# Designing a minibinder against a mycothiol-dependent maleylpyruvate isomerase metal-binding domain-containing protein

Target, from unclassified Candidatus Rokubacteria: MAWYGPPMSAMSFLSARLMETWLHGHDVTDALGLERRDTDRVRHILVLGVRTRAFAYALRGLPAPAAPVRVELVLPSGARWEDGEAGAENRIAGAAVDFCRVVTHRRHVDDTALLVEGPAAREWMLVAQAYAGPPAPGRKPGQFPRANPR

Starting binder: WYRRLIKDLKEMLKELADEFDEIMSKHGGKAKDVNQEEIRRWKQYLQQTVELFSRFDDGDGEDDVDFDLLDFDDDDDLLI

Computed backbone of the complex, before any changes:
């Protein structure tokens, strides 16, 4: 069977399986109008999301992204999770779970409270796909409007 | 190092399973409010993931991992 993403270790495979389990749970909580009971262990999804940036571009036949993007997220406990060069012009900040939702296609970035600065960060949040498979359009903007918009 | 990582991933799996059980206990009677295929799919992924972790613990892992489980045909088609 053809391998669509970057080469994966067994640990990445297990993490990806957990991510897929997590996102299917999100479909159920969306249908019931319930909130998820996320813990800081969603950080494993964050790692996959960041590590699959170039993969998402390749899936769509786009040139590999070159601009650095700083990621500054807050885990469910309130702990910070950060990636990329501090001071980068392109920046994504906000709740870690919102980043998980974007990279698993459970929310369009505009339906989250993520702060997205710079054109490379914006492009990434529109093309991101942390799971293997053909390029998917994801959720549309406004499909899951926030109850308390920024 | 990877033993710590596997242990942490197992804790995440337990958290996901506990969340499933709690939702089914409190809200499982709302069949009309929830697509039954979505519940079935979530349960199937949980069960398959538990089995995968059990098999993975017994070995080196990398050479024994079934990459077909990562194939988009397996994930994006019908696990209904």
């Amino acid at each position: 069977m053809a391998w669509y993403g970057p080469p994966m270790s067994a640990m990445s495979f297990l993490s990806a399986r957990l991510m897929e389990t997590w996102l299917h749970g999100h479909d159920v909580t969306d249908a019931l109008g319930l909130e998820r009971r996320d813990t800081d262990r969603v950080r494993h999804i964050l790692v996959l999301g960041v590590r699959t940036r170039a993969f998402a571009y390749a899936l769509r036949g786009l040139p590999a992204p070159a601009a650095p993007v700083r990621v500054e997220l807050v885990l469910p406990s309130g702990a910070r999770w950060e990636d990329g060069e501090a001071g980068a012009e392109n920046r994504i900040a906000g709740a870690a779970v919102d980043f998980c939702r974007v990279v698993t296609h459970r929310r369009h970035v505009d339906d989250t409270a993520l702060l997205v600065e710079g054109p490379a960060a914006r492009e990434w949040m529109l093309v991101a796909q942390a799971y293997a498979g053909p390029p998917a359009p994801g959720r549309k903007p406004g499909q899951f409007p926030r109850a308390n918009p920024r | 190092w990877y033993r710590r990582l596997i242990k942490d991933l197992k804790e995440m799996l337990k958290e996901l399973a506990d969340e499933f059980d709690e939702i089914m206990s409190k809200h499982g009677g709302k069949a009309k409010d929830v697509n039954q295929e979505e519940i079935r799919r979530w349960k199937q992924y949980l069960q398959q993931t538990v089995e995968l972790f059990s098999r993975f613990d017994d070995g080196d892992g990398e050479d024994d991992v079934d990459f077909d489980l990562l194939d988009f045909d397996d994930d994006d088609d019908l696990l209904i």

All structures and effects described here were computed, not measured in experiments.

## Helix 2 beside the target's R17

Design 1 made the edit T49D in the binder's helix 2, and it outperformed the starting binder in silico. Threonine had rested against the target's R17 and hydrogen-bonded to its T21. Aspartate preserved the bond to T21, formed a salt bridge with R17 and touched L18. The gain probably came from supplying a complementary charge while remaining short and polar. This design became the parent, the best design so far, on which new edits were made and against which they were judged.

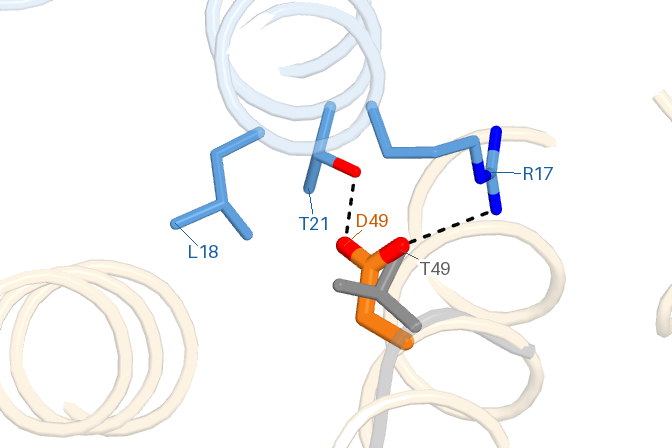
T49D is shown with the target's R17, L18 and T21, with the old side chain in gray, the new one in orange and target residues in blue. Throughout, dashed lines are the polar contacts of just the one model drawn; the text counts only contacts that most of the models share.

## Helix 1 and the edges of the interface

Design 2 combined L5Q and L16W in helix 1 and was predicted to weaken binding. Glutamine lay against the target's M11, as leucine had. Tryptophan retained leucine's contacts with the target's T21 and W22 and added L18. Elsewhere, the binder's F67 reached the target's A10, but its M12 lost contact with I45, its Y45 with E20 and its Q48 with R17. The large ring may have disturbed the surrounding fit, although this pair alone could not assign blame. The parent was retained.

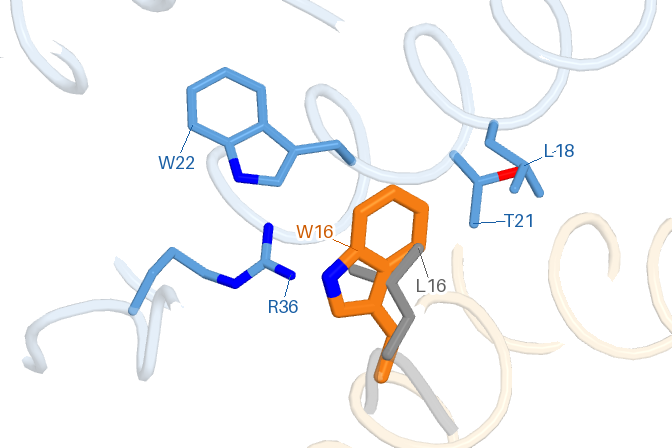
L16W is shown with the target's L18, T21, W22 and R36.

With I6F, also in helix 1, design 3 performed about as well as the parent in silico. Isoleucine had touched the target's M11, and phenylalanine reached both M11 and L14. This nonpolar patch apparently had room for a ring, but the extra contact brought no clear benefit, and the edit was dropped.

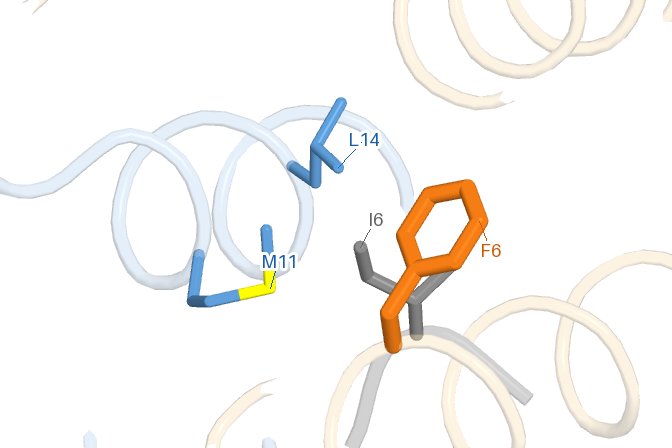
I6F is shown beside the target's M11 and L14.

Design 4 carried L70I in helix 3 and left the modelled interface essentially unchanged. Although L70 had touched the target's F13 in the starting complex, it had no consistent target contact in the parent, and neither did isoleucine. Exchanging similar side chains at the margin seemed to matter little, and leucine stayed.

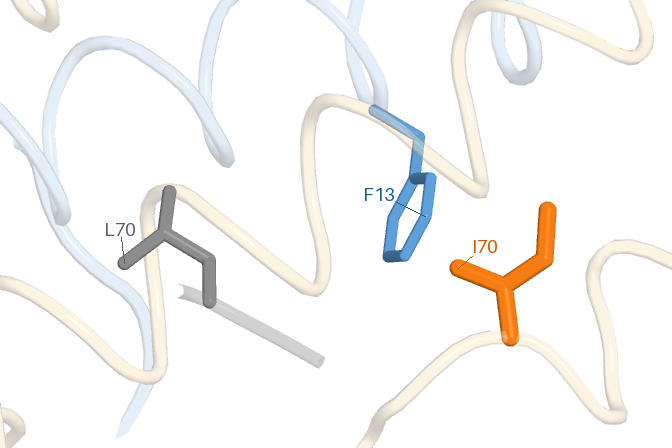
L70I is shown near the target's F13, with the old binder superimposed on the new pose.

In design 5, D8N and L9Y were made together in helix 1, and the modelled interface deteriorated sharply. The binder's D8 had formed salt bridges with the target's R41 and R43 and a hydrogen bond with H44, while its L9 had nestled against L14, S15, L18 and H44. The edited binder could not be placed reliably, so its contacts were unknown. Removing the charge or crowding the leucine site could each have been responsible. Neither edit was kept.

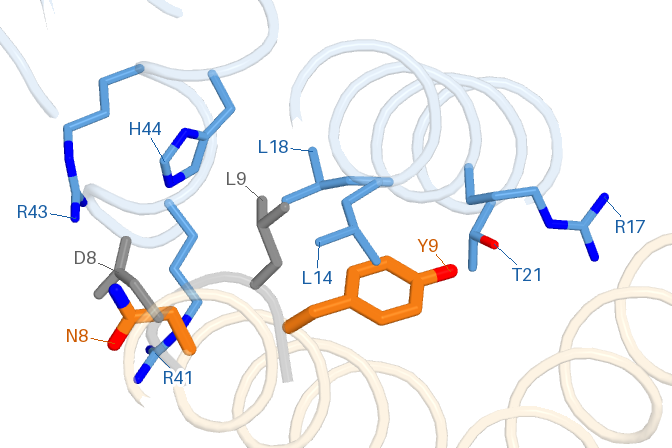
L9Y and D8N are shown with the target's L14, R17, L18, T21, R41, R43 and H44.

## The binding faces of helices 1 and 2

Design 6 paired E22S in helix 1 with Y45S in helix 2, and predicted binding hardly changed. The binder's E22 had formed a salt bridge with the target's R37, which serine only grazed. At position 45, tyrosine had lain across the target's E20, T21 and H24, whereas serine hydrogen-bonded to R17 and T21. New hydrogen bonds may have offset the lost salt bridge, or both edits may have been nearly neutral. The parent stayed in place.

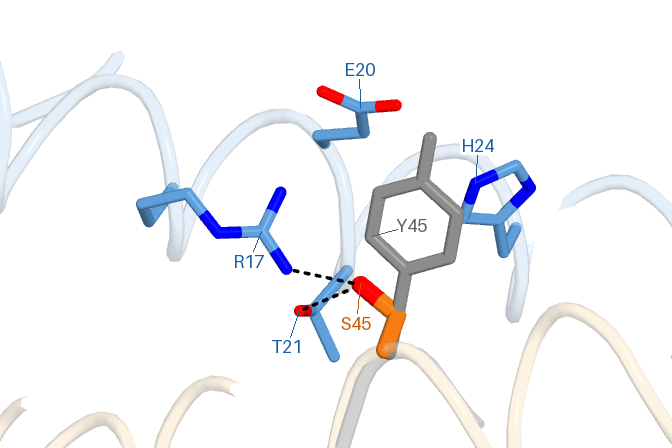
Y45S is shown with the target's R17, E20, T21 and H24.

Design 7, with M12D and K30R in helix 1, underperformed badly in silico. Methionine had fitted against the target's L18, R41 and I45. Aspartate gave up L18 and I45 while gaining a salt bridge to R43 and a hydrogen bond to H44. The binder's D8 meanwhile lost its salt bridge to R41 and its bond to H44. At position 30, lysine had only brushed the target's L32, and arginine hydrogen-bonded to that residue's backbone. The likelier cause was a charge placed in a partly nonpolar site, competing with D8, but the edits were not separated. Both were discarded.

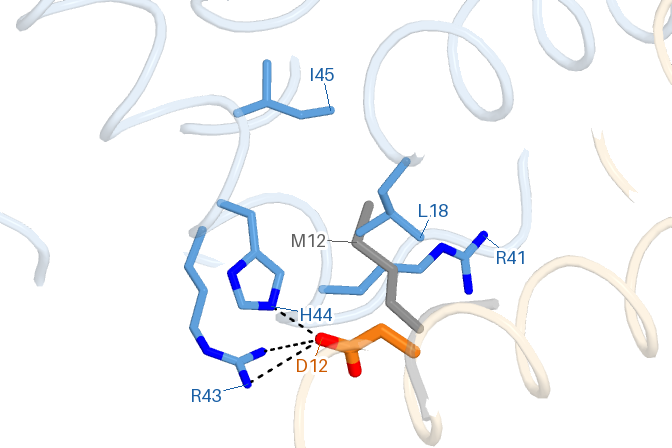
M12D is shown among the target's L18, R41, R43, H44 and I45.

Design 8 brought together E11T in helix 1 and D49F in helix 2, and it was predicted to weaken binding greatly. The binder's E11 had leaned against the target's R41, and its D49 had made the salt bridge to R17 and the hydrogen bond to T21. No trustworthy arrangement of the new complex emerged. Phenylalanine can make neither of those polar interactions, which offered a plausible explanation, though E11T may have contributed. The parent was kept.

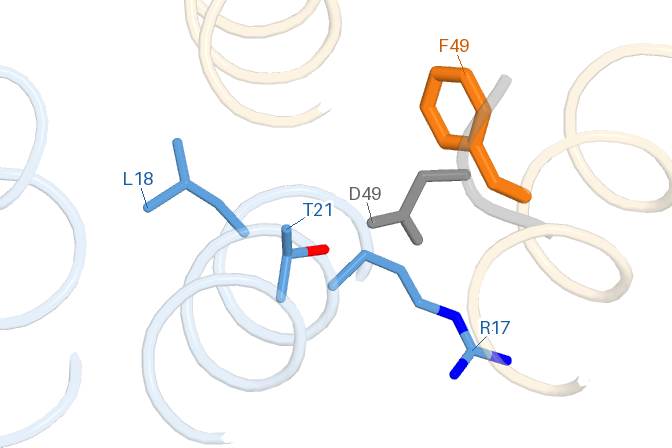
D49F is shown with the target's R17, L18 and T21.

Design 9 carried L16W alone, and the modelled interface deteriorated severely. As in design 2, tryptophan added the target's L18 to the contacts with T21 and W22, while the binder's M12 lost touch with the target's I45. The ring was therefore harmful by itself, probably because it was too bulky to let its neighbours settle. The contacts did not explain why the loss had been milder alongside L5Q. Leucine remained.

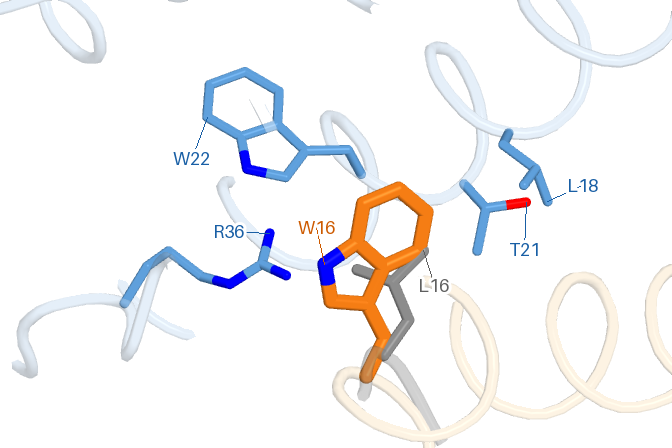
L16W is shown against the target's L18, T21, W22 and R36.

Design 10 combined I23L in helix 1 with L46Y in helix 2 and fell far behind the parent in silico. The binder's I23 had touched the target's L34, and its L46 had touched T21. The new binder's position was too uncertain for contacts to be read. Tyrosine was the greater change in size and polarity and may not have fitted beside T21, but an effect of I23L could not be excluded. Both edits were set aside.

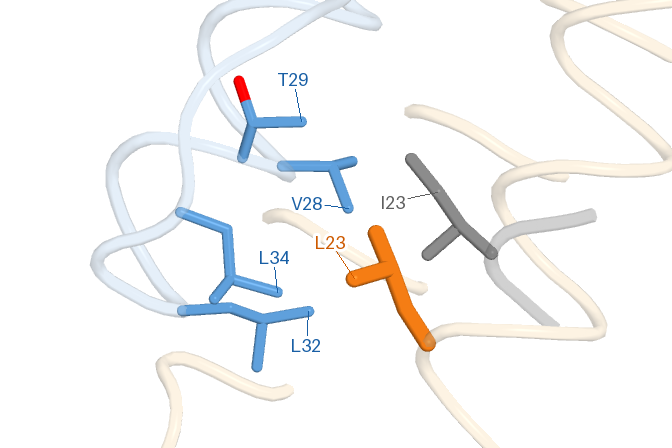
I23L is shown with the target's V28, T29, L32 and L34.

In design 11, Y2E in helix 1 accompanied Y45S in helix 2, and the modelled interface improved. The binder's Y2 had rested on the target's M11, which glutamate scarcely reached. S45 again exchanged tyrosine's broad contact for hydrogen bonds to the target's R17 and T21, and the binder's D49 now also lay against R17. Small polar side chains seemed to suit this area. However, Y45S had brought no net gain alongside E22S, and neither edit here was tested alone, so the credit belonged to the pair. This design became the parent, carrying Y2E, Y45S and T49D.

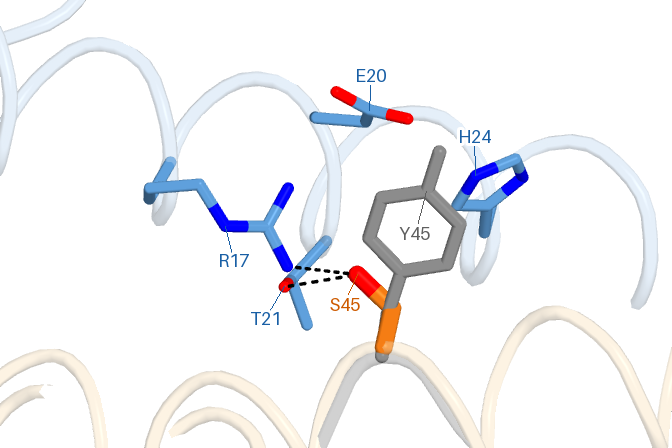
Y45S is shown beside the target's R17, E20, T21 and H24.

Design 12 introduced L9F and M12D in helix 1 and was predicted to weaken binding substantially. Phenylalanine kept leucine's contacts with the target's L14, L18 and H44 and added M11 and S15. Aspartate again traded methionine's contacts with L18 and I45 for polar interactions with R43 and H44, and the binder's D8 lost its hold on the target's R41. This repeat of the pattern in design 7 strengthened the suspicion against M12D without clearing L9F. Neither was carried forward.

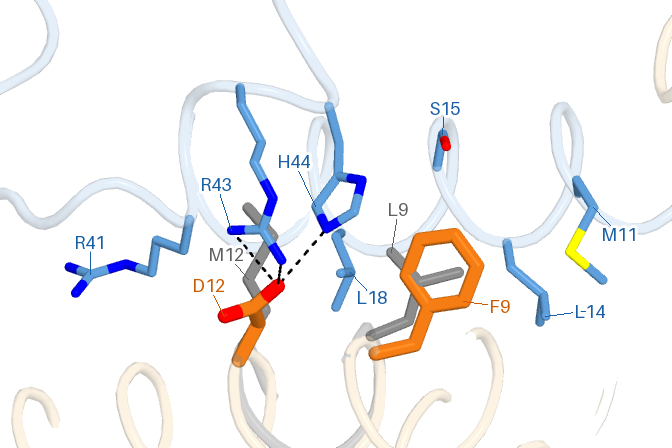
L9F and M12D are shown with the target's M11, L14, S15, L18, R41, R43 and H44.

## Around the target's V28, L32 and R36

With W42Y in helix 2, design 13 roughly matched the parent in silico. Tryptophan had covered the target's H24, G25 and V28. Tyrosine covered the same residues plus T21, and the binder's I23 and E38 gained contact with V28. Either aromatic ring apparently suited the surface over G25, which has no side chain to obstruct it. Tryptophan was retained.

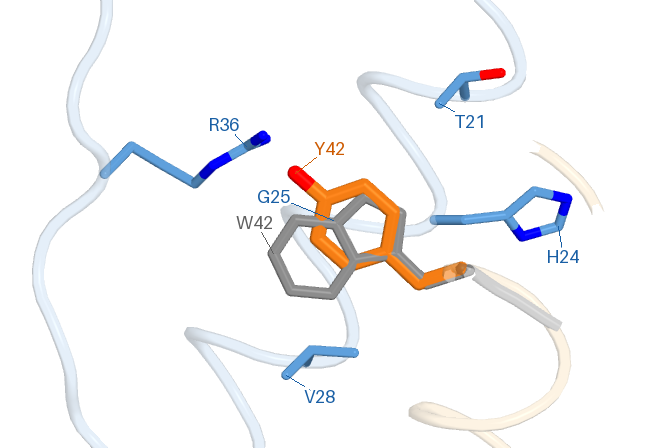
W42Y is shown with the target's T21, H24, G25, V28 and R36.

Design 14 made the edit A31S in helix 1, with no appreciable change in predicted binding. Alanine had touched the target's L32, whereas serine made no lasting contact. That small nonpolar contact seemed to contribute little. The edit was not adopted.

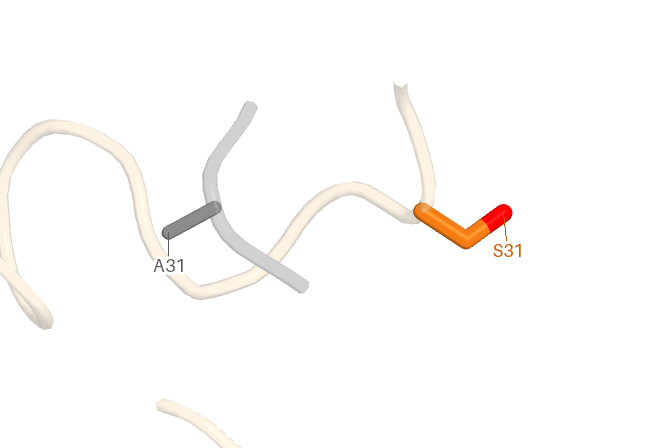
A31S is shown with the old binder superimposed on the new pose and no target residue near enough to be drawn.

Design 15 joined V34E in helix 1 to W42Y, and the modelled interface neither improved nor deteriorated noticeably. Valine had only skimmed the target's L32, and glutamate had no regular target partner. Y42 reproduced its contacts from design 13. Position 34 thus appeared to tolerate a charge, probably because it lay at the fringe of the interface. The parent was unchanged.

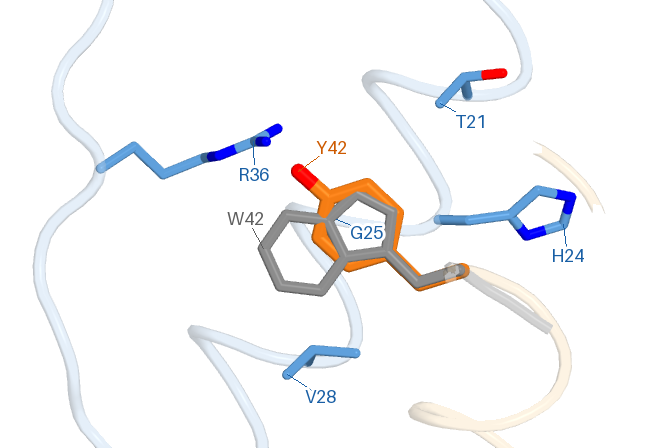
W42Y is shown over the target's T21, H24, G25, V28 and R36.

Design 16 carried E19W in helix 1 and underperformed by a wide margin in silico. Glutamate had formed a salt bridge with the target's R36 and a hydrogen bond to the backbone of R37. Tryptophan touched both residues and T29 but made neither polar interaction, and the binder's M12 lost contact with the target's I45. Added surface apparently could not replace a carboxylate facing this arginine-rich loop. Glutamate stayed.

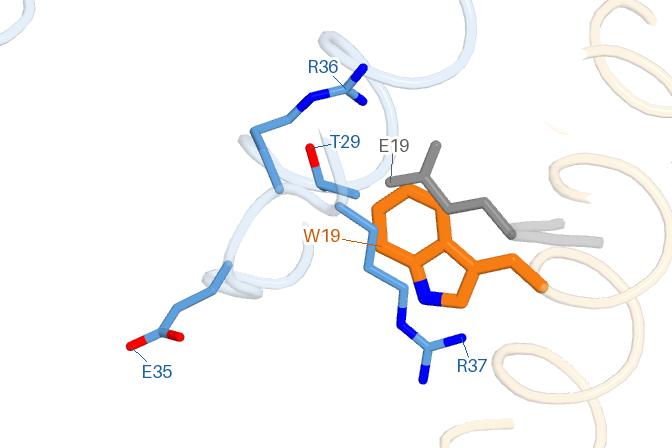
E19W is shown with the target's T29, E35, R36 and R37.

## Around the target's L14 and R17

Design 17 placed F56Y in the loop after helix 2, and predicted binding held steady. Both rings lay against the target's L14. The added hydroxyl found no hydrogen-bond partner on the target, which may explain its lack of effect. Phenylalanine was kept.

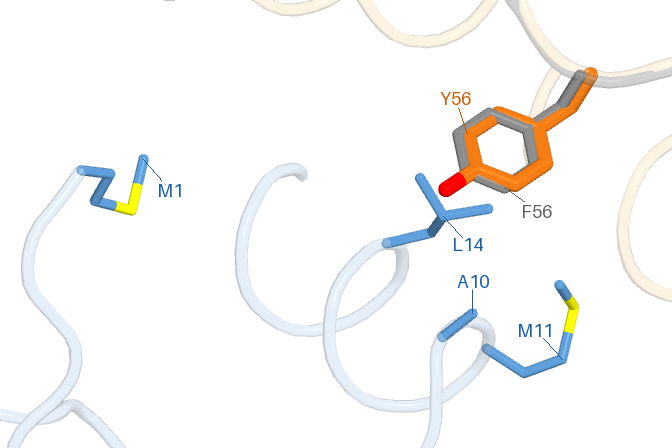
F56Y is shown with the target's M1, A10, M11 and L14.

With D49Y in helix 2, design 18 was predicted to weaken binding drastically. Aspartate's salt bridge to the target's R17 and hydrogen bond to T21 disappeared, and tyrosine instead bonded to E20 and the backbone of R17. The binder shifted on the target, and its S45 and Q48 lost hydrogen bonds to R17. Together with the threonine, aspartate and phenylalanine results, this suggested that the site favored a short polar side chain, preferably acidic. The edit was rejected.

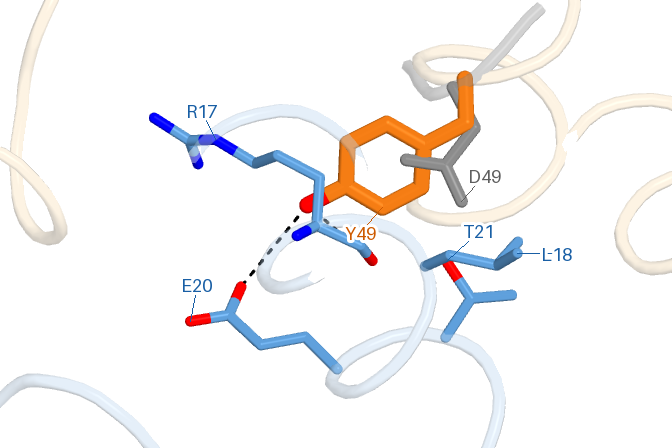
D49Y is shown with the target's R17, L18, E20 and T21.

## The interface as a whole

The best design overall was design 11, carrying Y2E, Y45S and T49D. It far outperformed the starting binder in silico, and its interface was modelled with confidence.

Final binder: WERRLIKDLKEMLKELADEFDEIMSKHGGKAKDVNQEEIRRWKQSLQQDVELFSRFDDGDGEDDVDFDLLDFDDDDDLLI

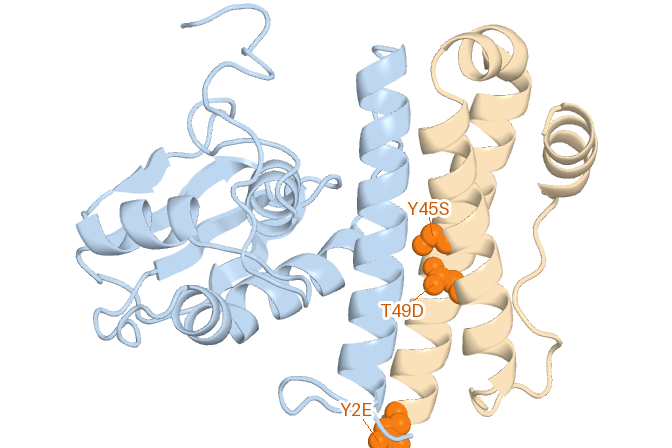
The whole final complex is shown with the target in pale blue, the binder in pale orange and the side chains that differ from the start as orange spheres.

The predictions favored a binder with acidic side chains facing the target's arginines. The clearest cases were the binder's D49, opposite R17, and its E19, opposite R36. Its D8 and E15 also engaged the target's R41, although D8 was edited only in a pair and E15 never. Near D49, the binder's S45 and Q48 added hydrogen bonds to R17, with S45 giving a gain only in combination with E2.

Between these charged sites, the models favored flexible or medium-sized nonpolar side chains at binder positions 9, 12 and 16, around the target's L18. The evidence was direct for L16 and came from paired edits for L9 and M12. Either tryptophan or tyrosine served at binder position 42, and positions 6, 31, 34, 56 and 70 tolerated the edits tried.

The predictions argued against bulky rings at binder positions 16, 19 and 49 and, less certainly, against rings at 9 and 46 or an aspartate at 12. Additional contacts were a poor guide when they came at the cost of an existing salt bridge or the fit of neighbouring side chains.